Substitutions in a Minibinder against TadA

A proline, its rigid ring held in a loop, borders the patch of strands that forms this binding site. The target is the Flp pilus assembly complex ATPase component TadA from Bacillaceae, possibly a single domain of it.

Target sequence: MNGLISIEKTAEKILTRAIVESASDIHIFFRGEGPLIQFRIDNRLVPQETLSFFEAERLIAHLKFLASMDIGEKRRPQSGAIIINLANQVVGLRLSTLPAAYLESLVIRSIPQHPSSRTVILISKHRSKFDCTPEAFPWHAHIYRYDW

The starting minibinder, 68 residues long: YENMSPDDLADLIFHADFILQMSSNEQIRRETRQALREMIDALRKKGYSLSDYFSEEEVRGILEIANE

Structure prediction before any mutation:
Amino acid sequence: MNGLISIEKTAEKILTRAIVESASDIHIFFRGEGPLIQFRIDNRLVPQETLSFFEAERLIAHLKFLASMDIGEKRRPQSGAIIINLANQVVGLRLSTLPAAYLESLVIRSIPQHPSSRTVILISKHRSKFDCTPEAFPWHAHIYRYDW
Amino acid sequence: YENMSPDDLADLIFHADFILQMSSNEQIRRETRQALREMIDALRKKGYSLSDYFSEEEVRGILEIANE
Repeated sequence: MNGLISIEKTAEKILTRAIVESASDIHIFFRGEGPLIQFRIDNRLVPQETLSFFEAERLIAHLKFLASMDIGEKRRPQSGAIIINLANQVVGLRLSTLPAAYLESLVIRSIPQHPSSRTVILISKHRSKFDCTPEAFPWHAHIYRYDW
Repeated sequence: YENMSPDDLADLIFHADFILQMSSNEQIRRETRQALREMIDALRKKGYSLSDYFSEEEVRGILEIANE
């Protein structure tokens, strides 16, 4: 573990902040002087923070691990999905990676077409592996609409 | 691409478009543009169009950048 913050906590912080700010996408991409995290908020890319190359590689690898993607494969397009509990909320995320200079590019998109409702149900209808049992979670369901 | 869902292809198309807008590296741009074209073709072979996933403005931009 490099320094005082685990990679798991770093990932949780970034994802939670994106949810709080209602970002539709998270981008991790090498730009200019180094890796940059950007959120798309209200259809505008807003820089959030820069990372060292090492920090960015660790973060991307961790996210790929969570999404069951091939961590070692950096030259082919990949797509994956995560269902994760963040701040007592079950969140569905779609991830993609593409080759880029110095660092593979990673995009995270929320699964909902809207931030309002029905996100988990839409995923359940399309993929059983992605299925989140709507009525089983004692989470803050008002965000994820247990009217599945 | 043949085994990817249309949703997965749409995610990759979105991502490729972003890279092509942001990168100045000619090798990355060339490889990404080719991948974008293949992803669009795969989506169409599955019976979907870009309009199923993107707004008219987004579709126009994606097709323009794919054909540069």

All structures and binding effects described here were computed, and none was tested by experiment. The binder's first helix lay across the target's strands, while its second helix reached target loops at P77, A100 and A101. Each trial altered the binder and was compared with the best design so far.

Trial 1. F to L at position 14 replaced a first-helix ring that packed against target D25, V107 and R109. Predicted binding was reduced. The variant could not be placed reliably on the target, perhaps because leucine covered less of this surface.

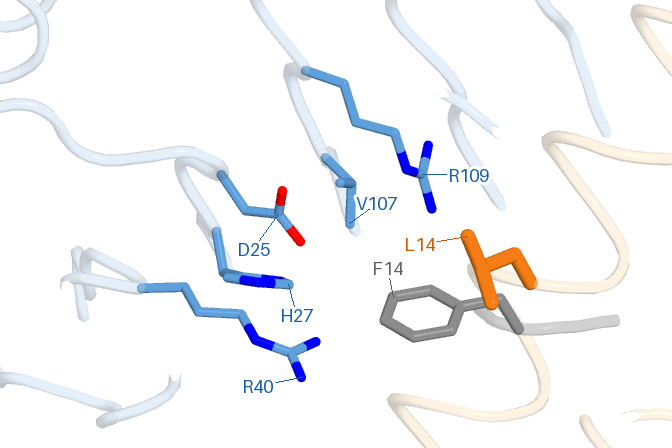
F to L at position 14, with the old side chain gray, the new one orange and target residues, including D25, V107 and R109, blue. Dashes in these pictures mark polar contacts in a single prediction; a bond that most other predictions lack is treated as absent in the text.

Trial 2. D to E at position 7 lengthened a first-helix side chain that only grazed target R94. Predicted binding was essentially unchanged. Glutamate remained just as peripheral, so the extra reach apparently offered little.

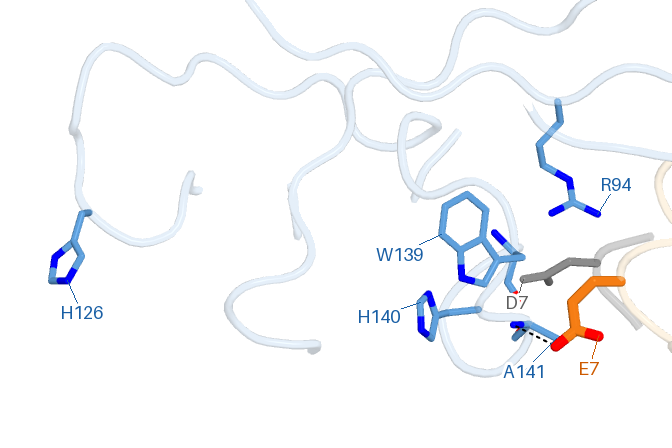
D to E at position 7, with target R94.

Trial 3. H to N at position 15 was paired with F to S at position 18, both in the first helix. The histidine had hydrogen-bonded to target S96 and S105 and packed against T97, L98, S105, L106 and V107; the phenylalanine had lain against H27, F29 and L45. Computed binding went down, and no dependable pose emerged. Losing both rings probably hollowed out the interface, though their shares could not be separated.

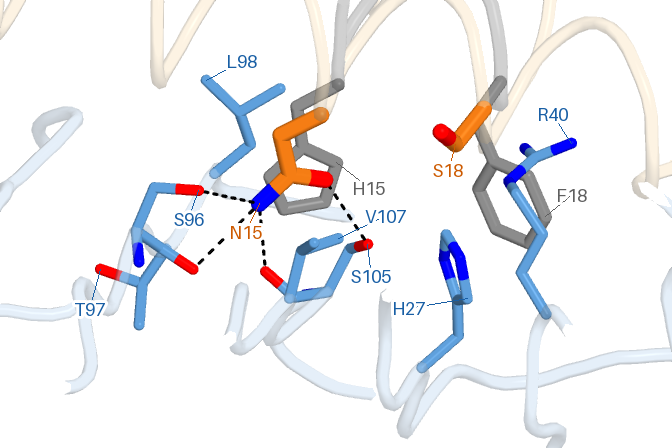
H to N at position 15 and F to S at position 18, with target H27, S96, L98 and S105.

Trial 4. D to E at position 11 came with I to E at position 19. In the first helix, D11 had formed salt bridges with target R94 and R109, and I19 had packed against L98 and S105. Predicted binding held about level. E11 still touched R94 but bridged only to R109, while E19 hydrogen-bonded to S105, possibly offsetting lost packing.

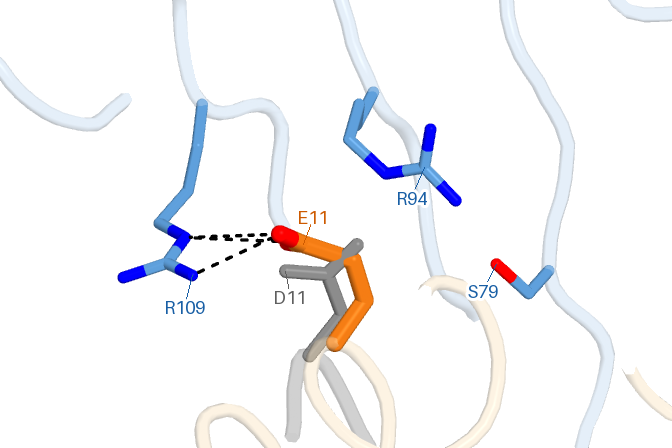
D to E at position 11, with target R94 and R109.

Trial 5. Y to F at position 1, a loop residue resting on target P77, accompanied F to L at position 14, where the ring met D25, V107 and R109. Computed binding hardly moved. F1 stayed on P77, and L14 retained only R109. The contacts did not explain why leucine was tolerated here but not alone.

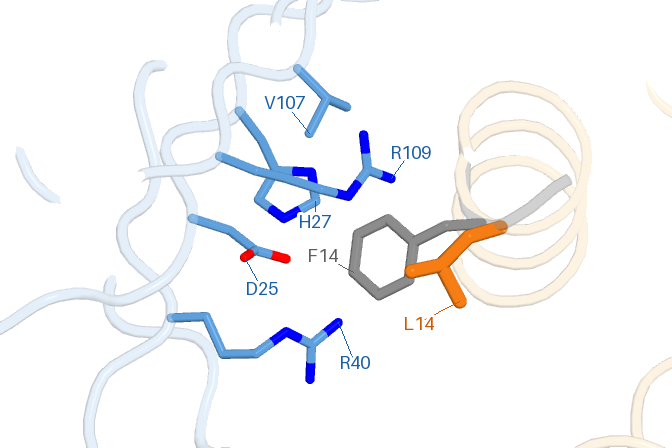
F to L at position 14, with target D25, V107 and R109.

Trial 6. L to F at position 12 enlarged a first-helix residue that packed against target P77. The substitution was predicted to weaken binding, and the pose became uncertain. A rigid ring may have been too bulky for the space beside the proline.

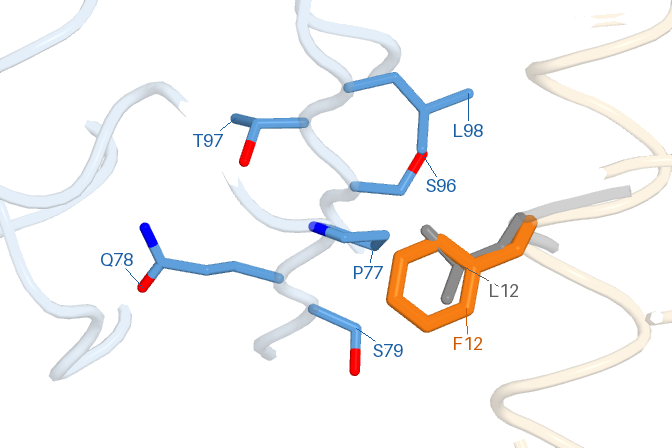
L to F at position 12, with target P77 and L98.

Trial 7. S to N at position 23 altered a binder loop residue that scarcely reached target F29. Computed binding fell, with no reliable placement. So faint a contact did not explain the loss; serine may instead have supported the turn between the helices.

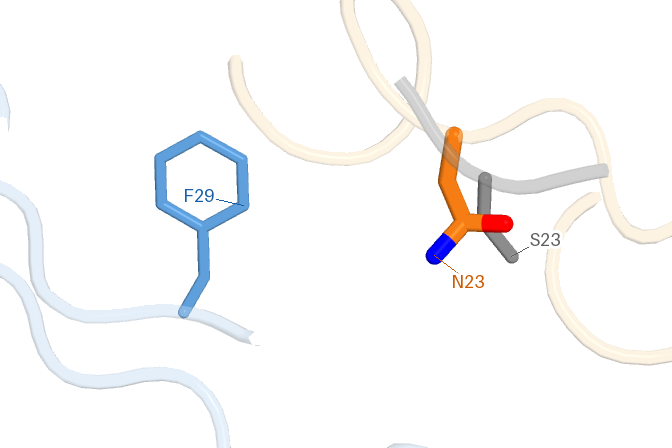
S to N at position 23, with target F29.

Trial 8. D to N at position 8 neutralized a first-helix residue that hydrogen-bonded to target S79 and formed a salt bridge with R94. Predicted binding stayed much the same. Asparagine hydrogen-bonded to both, suggesting that a neutral polar group could serve here.

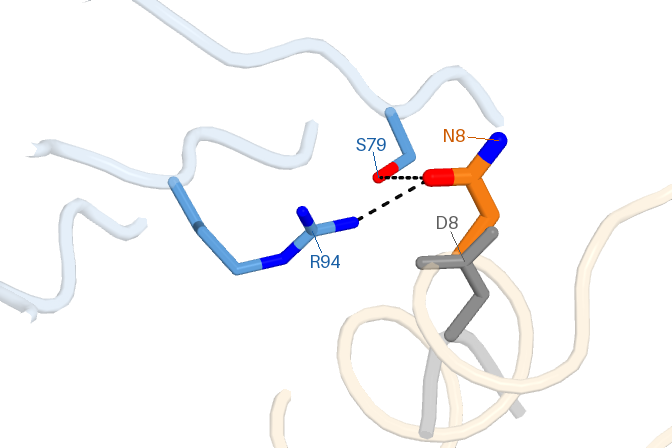
D to N at position 8, with target S79 and R94.

Trial 9. F to H at position 14 was combined with M to A at position 39. The phenylalanine had covered target D25, V107 and R109, and the methionine, in the second helix, had touched P77. Computed binding dropped sharply, leaving no trustworthy pose. A more polar ring and a shortened side chain may each have cost nonpolar packing.

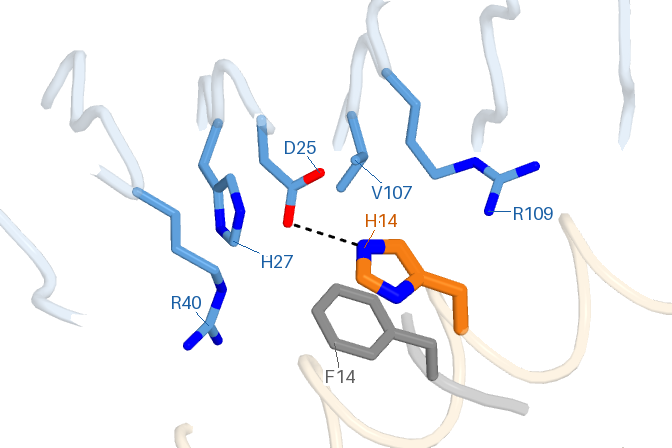
F to H at position 14, with target D25, V107 and R109.

Trial 10. F to A at position 18 removed the ring lying against target H27, F29 and L45. Predicted binding was reduced, and the binder's placement was unclear. A methyl group presumably could not fill this largely aromatic and aliphatic patch.

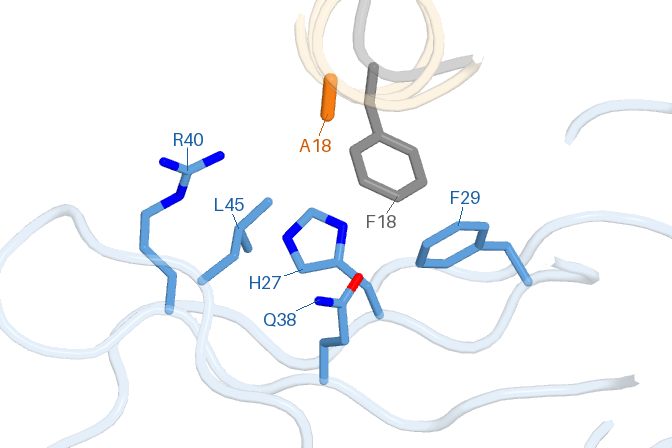
F to A at position 18, with target H27, F29 and L45.

Trial 11. I to V at position 19 trimmed a side chain that packed against target L98 and S105. Computed binding showed little change. Valine only brushed F29, L98 and S105, which suggested, as glutamate had, that close packing here was dispensable.

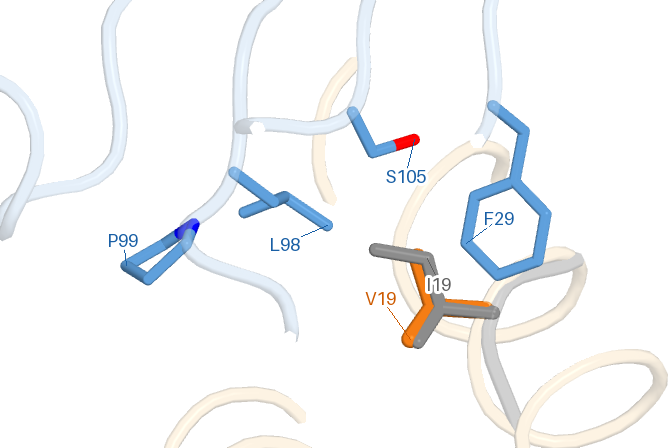
I to V at position 19, with target F29, L98 and S105.

Trial 12. D to S at position 7, on the fringe of target R94, was joined by F to M at position 18, which faced H27, F29 and L45. The pair was predicted to weaken binding and gave no convincing pose. Flexible methionine may have been a poor replacement for a flat ring, although the lost charge could also have mattered.

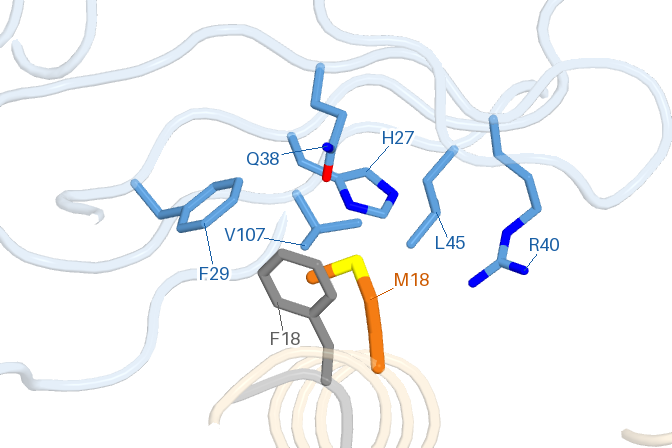
F to M at position 18, with target H27, F29 and L45.

Trial 13. D to E at position 11 and F to H at position 14 changed the aspartate bridging target R94 and R109 and the ring against D25, V107 and R109. Computed binding declined, and the pose was unresolved. Glutamate had been tolerated in trial 4, making histidine the likelier cause, though it was never tested alone.

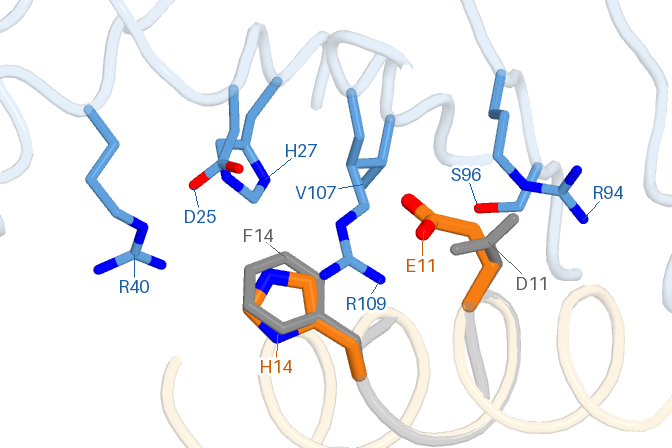
D to E at position 11 and F to H at position 14, laid onto the earlier design's pose, with target R94, V107 and R109.

Trial 14. M to F at position 4 was made alongside M to R at position 22. M4, in the opening loop, had skimmed target P77; M22, in the first helix, had packed against F29 and R31. Predicted binding was about the same. F4 met Q78, and R22 packed against F29 and L45 but lay near R31 and R40, where charge repulsion may have cancelled any gain.

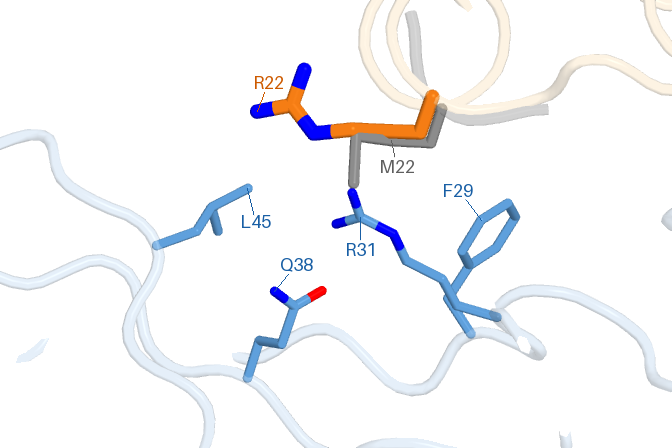
M to R at position 22, with target F29, R31 and L45.

Trial 15. M to F at position 4, at the edge of target P77, was now paired with F to Y at position 18, against H27, F29 and L45. Predicted binding improved, and both substitutions were carried forward. Y18 preserved the ring's packing and added a hydrogen bond to target Q38, while F4 lightly touched P77 and S79. Binder I19 also reached target F29. The new hydroxyl was a plausible source of the gain, but neither substitution was isolated.

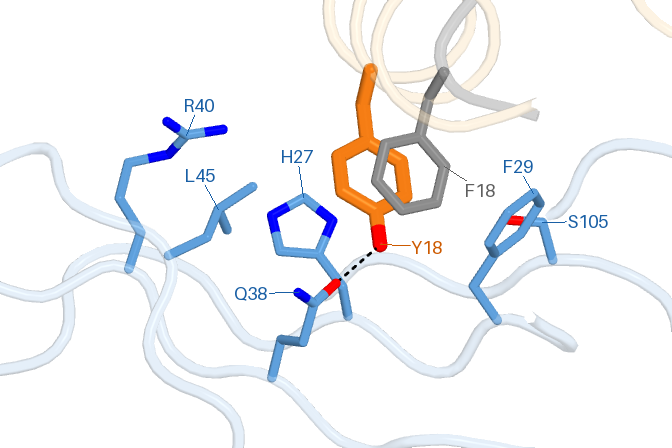
F to Y at position 18, with target H27, F29, Q38 and L45.

Trial 16. L to F at position 12, which now packed against target P77 and L98, was combined with S to N at position 23, just within reach of F29. Computed binding went down steeply, with no credible pose. Each substitution had been unfavorable alone, so their costs may have accumulated.

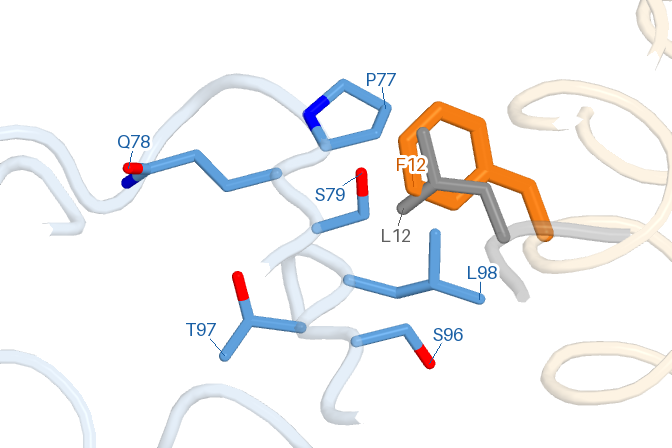
L to F at position 12, with target P77 and L98.

Trial 17. M to F at position 39 changed a second-helix residue that by now made only glancing contact with target P77 and L98. This was predicted to strengthen binding greatly, and the variant became the best design so far. F39 packed against both residues, probably filling a nonpolar gap that methionine had left open.

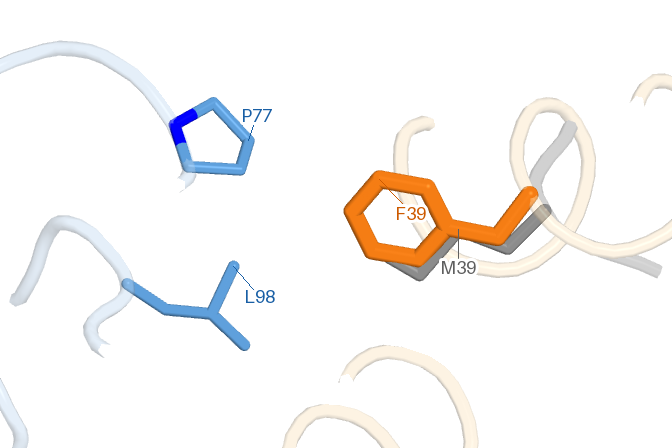
M to F at position 39, with target P77 and L98.

Trial 18. S to N at position 23, still marginal to target F29, was tried with F39 in place. Predicted binding was greatly reduced. N23 found no stable partner, the binder shifted, and its L12 lost contact with target L98. This fitted an indirect role for serine in positioning the helices.

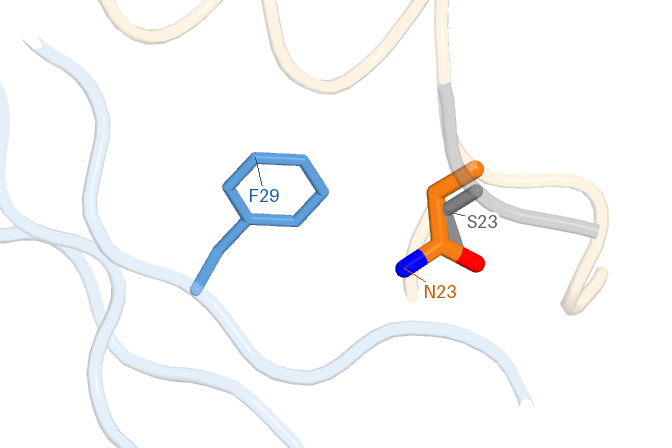
S to N at position 23, with target F29.

The best design overall came from trial 17 and carried F4, Y18 and F39. Its interface was modelled with confidence, and its predicted binding was far stronger than that of the start.

Final sequence: YENFSPDDLADLIFHADYILQMSSNEQIRRETRQALREFIDALRKKGYSLSDYFSEEEVRGILEIANE

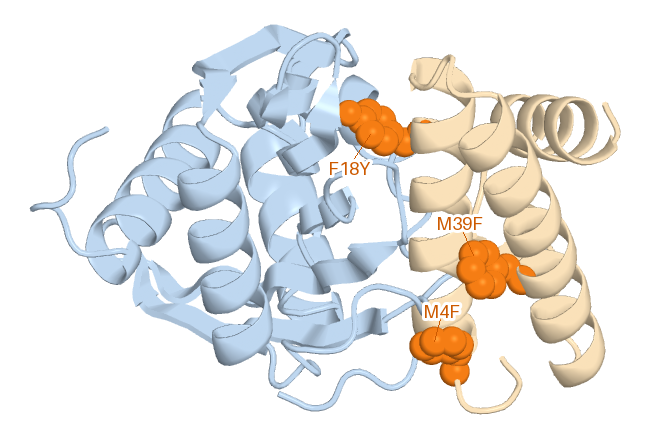
The whole final complex, with the target pale blue, the binder pale orange and the side chains that differ from the start as orange spheres.

For this target, the predictions favored a first helix presenting rings to the strands: phenylalanine at binder position 14 against target V107 and R109, histidine at 15 between S96 and S105, and an aromatic residue at 18 against H27, F29 and L45, with tyrosine also reaching Q38. Target P77 and L98 were best served by leucine at binder position 12 and phenylalanine at 39, the clearest single gain.

Near target R94 and R109, the favored design kept acidic side chains, although binder position 8 accepted asparagine and 11 tolerated glutamate in one pairing. Position 19 was permissive. The predictions argued against losing the ring at 18, enlarging 12 to phenylalanine or replacing serine 23 with asparagine, and, less firmly, against leucine or histidine at 14.